# Fitting a nanobody to an LpdD-like protein

The binder, a nanobody, covers a largely helical surface that mixes charged and hydrophobic side chains on its target, an LpdD-like chaperone-like domain-containing protein from Veillonella. However plausible, the structures and binding effects described here are all computed, not measured.

Target sequence: MNSYDEMKVKRYTYGVTPYCIQAIVTFVGQDISVTIGGGNRYHIGAVAIATPSESIINPGKTTITTSVMAVLGHKDDVLAKDAAIKLSRHFNTTVTVSVGVHVDDADILDIEKLLENSKLLVEQIIQN

Starting binder: QVQLVESGGGLVQAGGSLRLSCAASGRTFSVYDAGWFRQAPGKEREFVAVVGAFVGDTDYAHSVKGRFTISRDNAKNTVYLQMNSLKPEDTAVYYCAVSLEYGGRILMRYWGQGTQVTVSS

In silico complex, binder last:
């Protein structure tokens, strides 16, 4: 990539192994594509897209329209949807999010840490 | 371990309102789905309302839609149930619950001790 290629990339990391969550944020014009991975086995379990639109019911207010495709686990789709909505609302633009977060043989505490770190990673993106 | 303490129950006349609170301690409340269940004497415990950990969407039992509103405040580790237009059939012990879901299954659920709500005619 050089100075006249306009798809810039930012990388974010939150947490420590084995609960480290990483994001790669690609700017596609004003729109944003996000890939989130984490844990000790990377994959993609869901993808979501979110876009702001003016509310038909309440003119002047913004609603976020979303679509989600789940490939694997239920929680990846919830994480993808949550991240897409939050980022689309914050940046007021179209956002796609692909998520795969997994720890082999996870117990309750492992899952809590992964989910908490996923929420905090998204907040880090919002705060830049 | 998550501990849950309900408050706000009591005796109220039909048509009245109550607000239940559930304070969570211990772990990070923000990643748990949070909800309310109730059990009337001689009946099985039934679902009342739930609010999600991530998207924050809500769902309600048909019998309480439009009258009850669930909300949560993650900064205070608290979930609320606003109960309006109360009816005698709402009389029950109300239980707070939080659930951790992964892979489409509930992996862990914690329950409070319950708070009595009594609605008189």
């Amino acid at each position: 990539m050089n100075s006249y290629d306009e798809m810039k990339v930012k990388r974010y990391t939150y947490g420590v192994t084995p609960y480290c969550i990483q994001a790669i944020v690609t700017f596609v014009g004003q729109d944003i594509s996000v890939t989130i991975g984490g844990g000790n086995r990377y994959h993609i379990g869901a993808v979501a897209i979110a876009t702001p639109s003016e509310s038909i019911i309440n003119p002047g207010k913004t609603t976020i329209t979303t679509s989600v495709m789940a490939v694997l686990g239920h929680k990846d789709d919830v994480l993808a949807k949550d991240a897409a909505i939050k980022l689309s609302r914050h940046f007021n633009t179209t956002v796609t999010v692909s998520v795969g977060v997994h720890v082999d043989d996870a117990d309750i505490l492992d899952i809590e840490k992964l989910l908490e770190n996923s929420k905090l990673l998204v907040e880090q993106i919002i705060q830049n | 371990q998550v501990q849950l303490v309900e408050s706000g129950g009591g005796l109220v006349q039909a048509g009245g309102s109550l607000r239940l609170s559930c304070a969570a301690s211990g772990r990070t409340f923000s990643v748990y789905d949070a909800g309310w269940f109730r059990q009337a004497p001689g009946k099985e415990r039934e679902f009342v309302a739930v609010v999600g950990a991530f998207v924050g969407d809500t769902d309600y039992a048909h019998s309480v839609k439009g009258r009850f509103t669930i909300s949560r405040d993650n900064a205070k580790n608290t979930v609320y149930l606003q109960m309006n237009s109360l009816k005698p059939e709402d009389t029950a012990v109300y239980y707070c619950a939080v659930s951790l879901e992964y892979g489409g299954r509930i992996l862990m659920r914690y329950w409070g001790q319950g708070t009595q709500v009594t609605v008189s005619s």

Residues are numbered sequentially along each chain, without an antibody scheme. Each step makes substitutions in the current lead, the best binder so far.

## The flanking loops, CDR1 and CDR3

Problem 1. Is R27->L in CDR1, with G104->D in CDR3, a gain or a loss for binding?

Solution. A predicted gain, and this becomes the current lead. Position 27 gives up its salt bridge to target E112, but binder T28 now hydrogen-bonds to that glutamate, which may compensate. Binder D104 makes no lasting contact, and neither substitution can be credited alone.

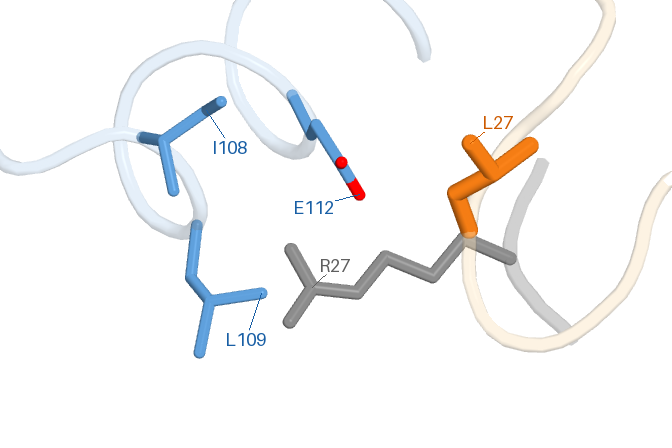
R27->L, with the old side chain gray, the new one orange, and target I108, L109 and E112 blue. Throughout, dashed lines are the polar contacts of just the one model drawn; the text goes by what most predictions agree on, which may be fewer bonds.

## CDR2 and CDR3

Problem 2. Do A53->L and V55->I in CDR2, with Y110->L in CDR3, make a better or a worse binder?

Solution. A far worse one, by prediction. Position 53 trades its backbone hydrogen bond to target K119 for contact with K75 and V78, position 55 lets go of target K81 and I85, and position 110 leaves target I108. The binder shifts, perhaps to accommodate the bulkier CDR2.

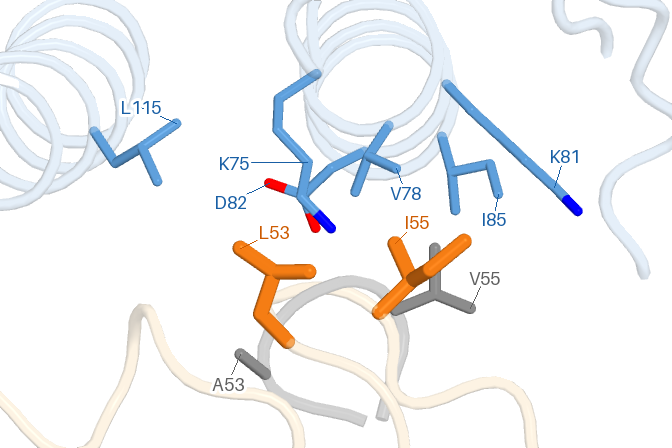
V55->I and A53->L with target K75, V78, K81, D82 and I85.

Problem 3. Do Y102->W, L107->V and M108->A in CDR3 strengthen binding?

Solution. Yes, modelled binding strengthens, and all three are carried forward. W102 keeps the tyrosine's contacts with target K75 and L115, losing V78 but adding H74 and I111. Its larger ring plausibly covers more hydrophobic surface. Binder A108 now rests against target I108, so the credit may be shared.

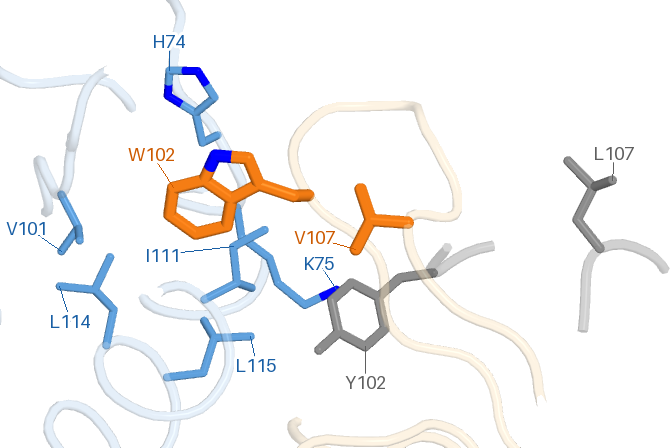
Y102->W and L107->V with target H74, K75, I111 and L115.

Problem 4. Do A53->S and V55->T in CDR2 disrupt association?

Solution. No, predicted association is about the same, so the current lead stays. S53 retains the backbone bond to target K119, while position 55 moves from target K81 to D82 and I85. Binder F54 exchanges target V78 and L115 for A83 and K86, apparently an even trade.

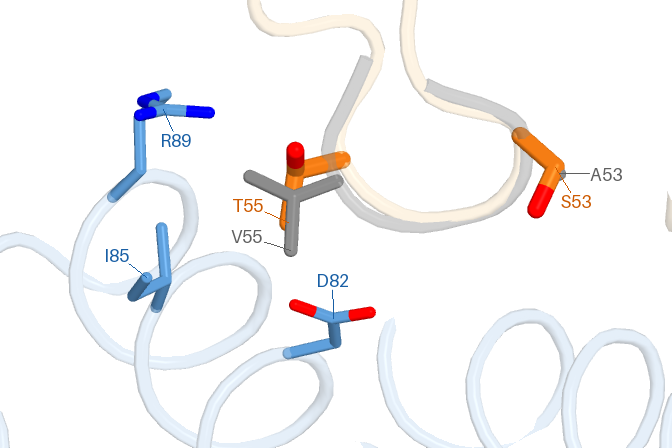
V55->T and A53->S with target D82, I85 and R89.

Problem 5. Are W102->N, G103->D and V107->F in CDR3 a gain or a loss?

Solution. A large computed loss. N102 only grazes target K75, abandoning the tryptophan's contacts with H74, I111 and L115. Binder D103 and F107 offer little in return. Lost hydrophobic packing is a likely cause.

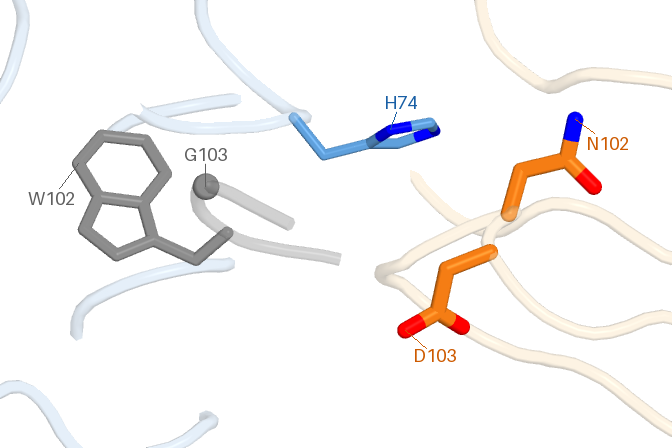
W102->N and G103->D with target H74.

## Across the three loops

Problem 6. Is the binder better or worse with V31->G in CDR1 and F54->W and D57->V in CDR2?

Solution. It is predicted to be far worse, with no reliable placement on the target. In the current lead, V31 lies against target E112, L115 and E116, and F54 nestles among target residues including V78, L79 and L115. Glycine may remove packing and tryptophan may crowd its site.

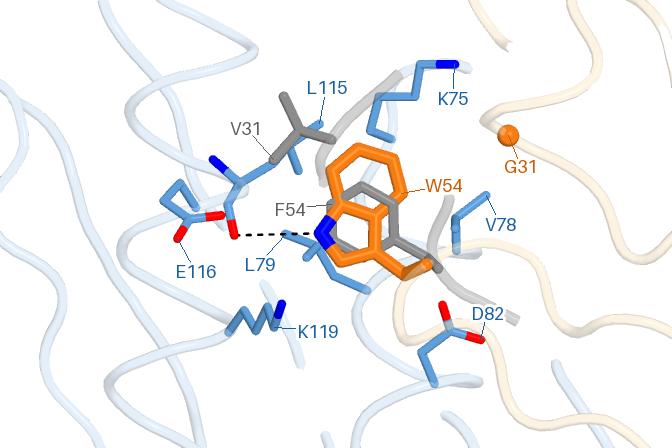
F54->W and V31->G with target V78, L79, L115 and E116.

Problem 7. Does L27->Y in CDR1, with W102->T in CDR3, strengthen binding?

Solution. No, expected binding is much weaker. Position 27 remains peripheral, while T102 keeps only target I111 among the tryptophan's partners. Like asparagine, threonine seems too small to span this patch.

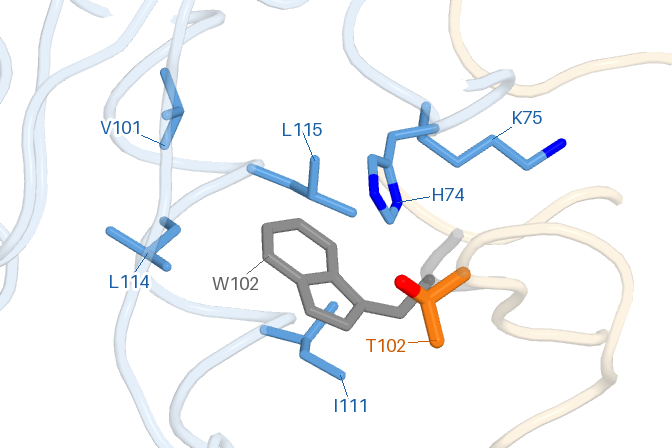
W102->T with target H74, K75, I111 and L115.

Problem 8. Do A53->G and F54->I in CDR2, with W102->L in CDR3, disrupt association?

Solution. Yes, severely in the model. G53 loses the backbone bond to target K119, I54 merely brushes target K119 and I126, and L102 has no stable partner. Both ring replacements are hydrophobic, suggesting that size and shape matter too.

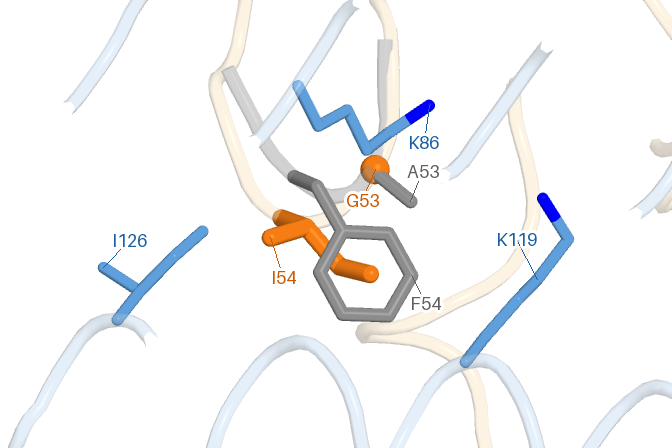
F54->I and A53->G with target K86, K119 and I126.

Problem 9. Does binding gain or lose from V31->D and Y32->L in CDR1 and F54->Y in CDR2?

Solution. It is predicted to lose heavily, and no trustworthy arrangement emerges. Leucine cannot supply Y32's hydrogen bond to target E112. An aspartate at position 31 could also repel target E112 and E116, which valine contacts.

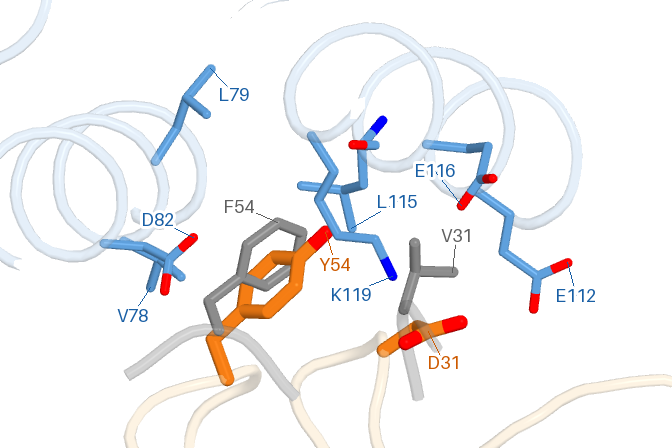
F54->Y and V31->D with target L79, E112, L115 and E116.

Problem 10. Do S30->H in CDR1 and V107->I in CDR3 yield a better or a worse binder?

Solution. A worse one, as computed. H30 gains packing against target E116, and I107 against target I111. However, binder T28 and V31 lose that same E116, and binder A53 loses its bond to target K119. The new contacts may displace more useful ones.

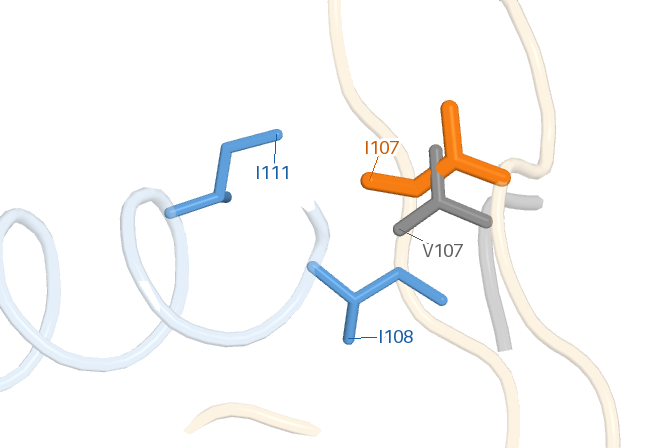
V107->I with target I108 and I111.

Problem 11. Do L27->P, F54->I and E101->S, one in each CDR, strengthen binding?

Solution. No, predicted binding weakens greatly. Of the phenylalanine's broad site, I54 retains only target D82, and binder A53 no longer bonds to target K119. Positions 27 and 101 have little contact to lose, so the missing ring is the main suspect.

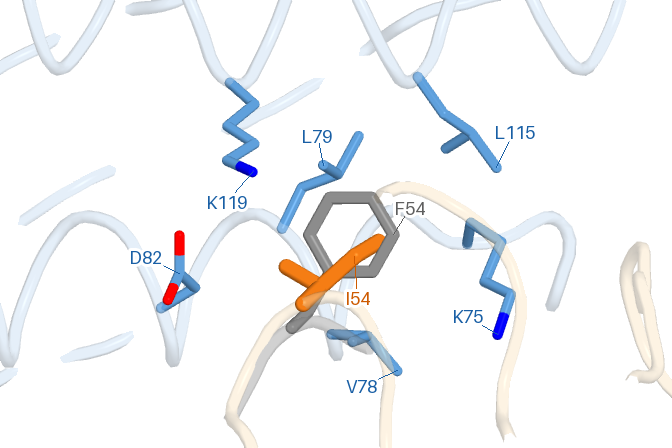
F54->I with target V78, L79, D82, L115 and K119.

## CDR1 and CDR2

Problem 12. Do L27->I and Y32->T in CDR1, with F54->L in CDR2, disrupt association?

Solution. Yes, modelled association suffers badly, leaving no dependable structure to inspect. Threonine is probably too short to reproduce Y32's bond to target E112, and leucine may fill the F54 site poorly.

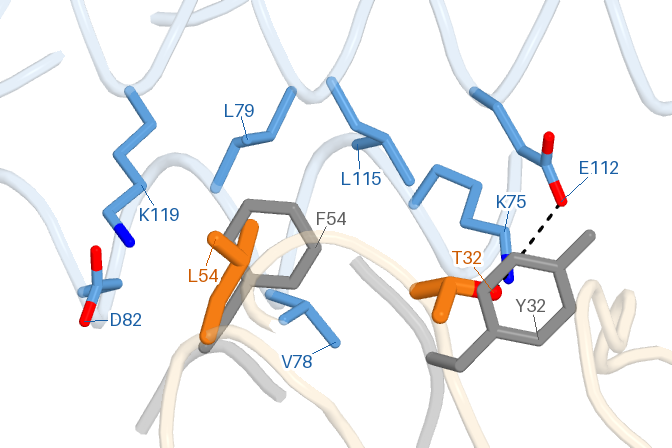
F54->L and Y32->T with target V78, L79, E112 and L115.

Problem 13. Are G52->N, A53->S and V55->T in CDR2 a gain or a loss?

Solution. A predicted gain, and all three enter the current lead. T55 leaves target K81 for D82 and I85 and forms a backbone hydrogen bond to R89. Binder F54 moves toward target A83 and K86, as in step 4. That neutral step lacks only G52->N, so asparagine appears to tip the balance in this combination. It only skims target D82 and may act by shaping the loop.

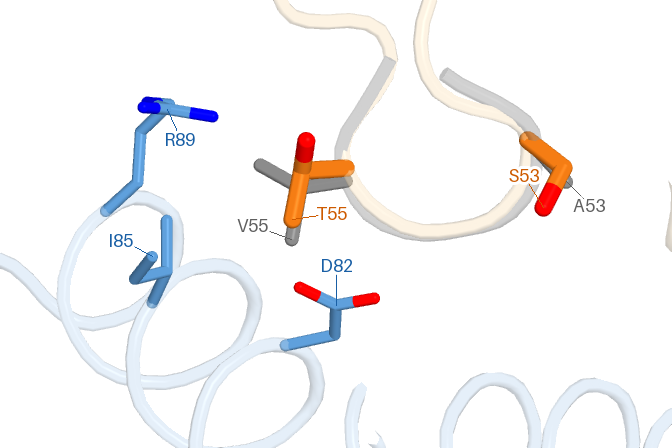
V55->T and A53->S with target D82, I85 and R89.

Problem 14. Do L27->Y and Y32->T in CDR1, with D57->E in CDR2, make the binder better or worse?

Solution. Far worse in the prediction, with its position on the target uncertain. The tyrosine that bonds to target E112 is gone. Binder D57 now forms a salt bridge with target R89 in the current lead, and a longer glutamate may upset that geometry.

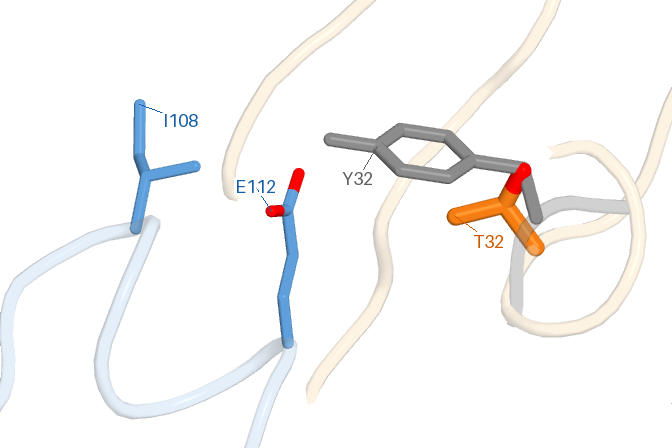
Y32->T with target I108 and E112.

## The centre and rim of the interface

Problem 15. Do Y32->L, F54->G and L100->R, one in each CDR, strengthen binding?

Solution. No, computed binding is far weaker, and no convincing complex forms. Likely costs include removing the ring that lies among target L79, A83 and V122, losing Y32's hydrogen bond, and placing a charge where L100 meets hydrophobic target I111.

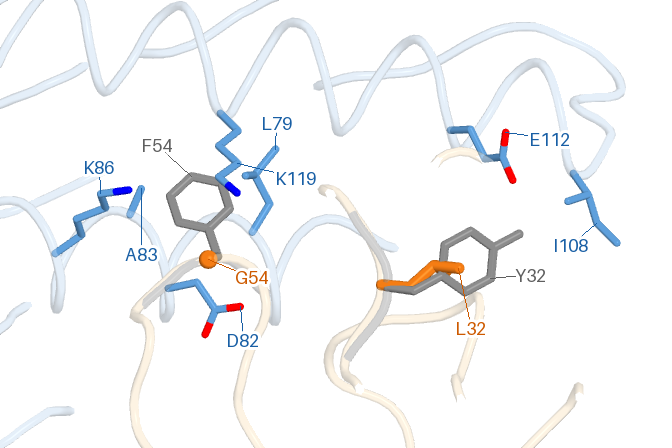
F54->G and Y32->L with target L79, A83, K86 and E112.

Problem 16. Do S30->A in CDR1, F54->Y in CDR2 and D104->G in CDR3 disrupt association?

Solution. Yes, association is predicted to weaken. Yet A30 keeps the backbone bond to target K119, and G104 removes a like charge near target D77. Y54 loses target V122 but hydrogen-bonds to the backbone of target S118. These contacts do not clearly explain the decline.

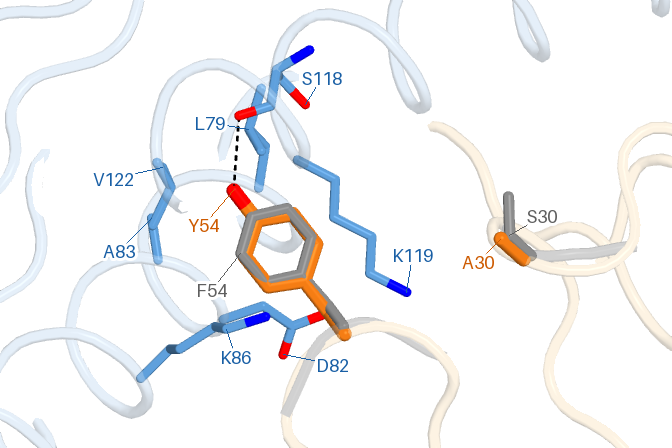
F54->Y and S30->A with target L79, S118, K119 and V122.

## The whole interface

The best design comes from step 13 and is predicted to bind far better than the start. It carries R27->L, G52->N, A53->S, V55->T, Y102->W, G104->D, L107->V and M108->A.

Final binder: QVQLVESGGGLVQAGGSLRLSCAASGLTFSVYDAGWFRQAPGKEREFVAVVNSFTGDTDYAHSVKGRFTISRDNAKNTVYLQMNSLKPEDTAVYYCAVSLEWGDRIVARYWGQGTQVTVSS

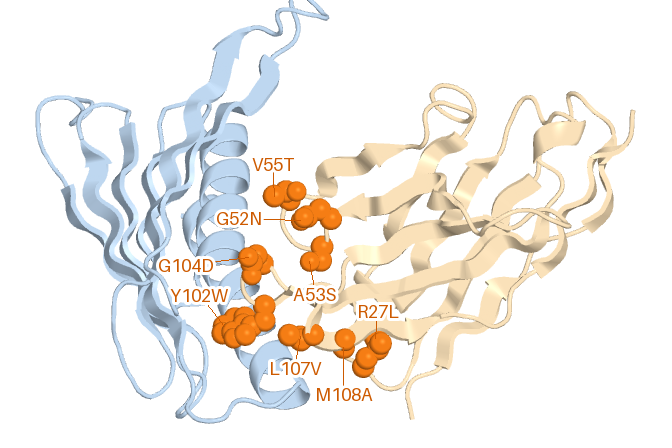
The final complex, with the target pale blue, the binder pale orange and side chains that differ from the start as orange spheres.

The predictions favor three aromatic anchors on the binder: phenylalanine at 54 among target L79, A83, K86 and V122, tryptophan at 102 across target K75, I111, L114 and L115, and tyrosine at 32 bonded to target E112. Around them, they favor compact side chains. Binder T28 and V31 meet target E112 and E116, while hydrophobic L100 and A108 cover target I111 and I108. A polar CDR2 with N52, S53, T55 and D57 reaches target D82, R89 and K119.

The predictions disfavor shrinking the anchors, adding bulk at binder positions 30 or 53, and introducing charge at 31 or 100. Even variants with another aromatic at 54 fare worse. Because every step combines substitutions, these position-by-position preferences remain inferences.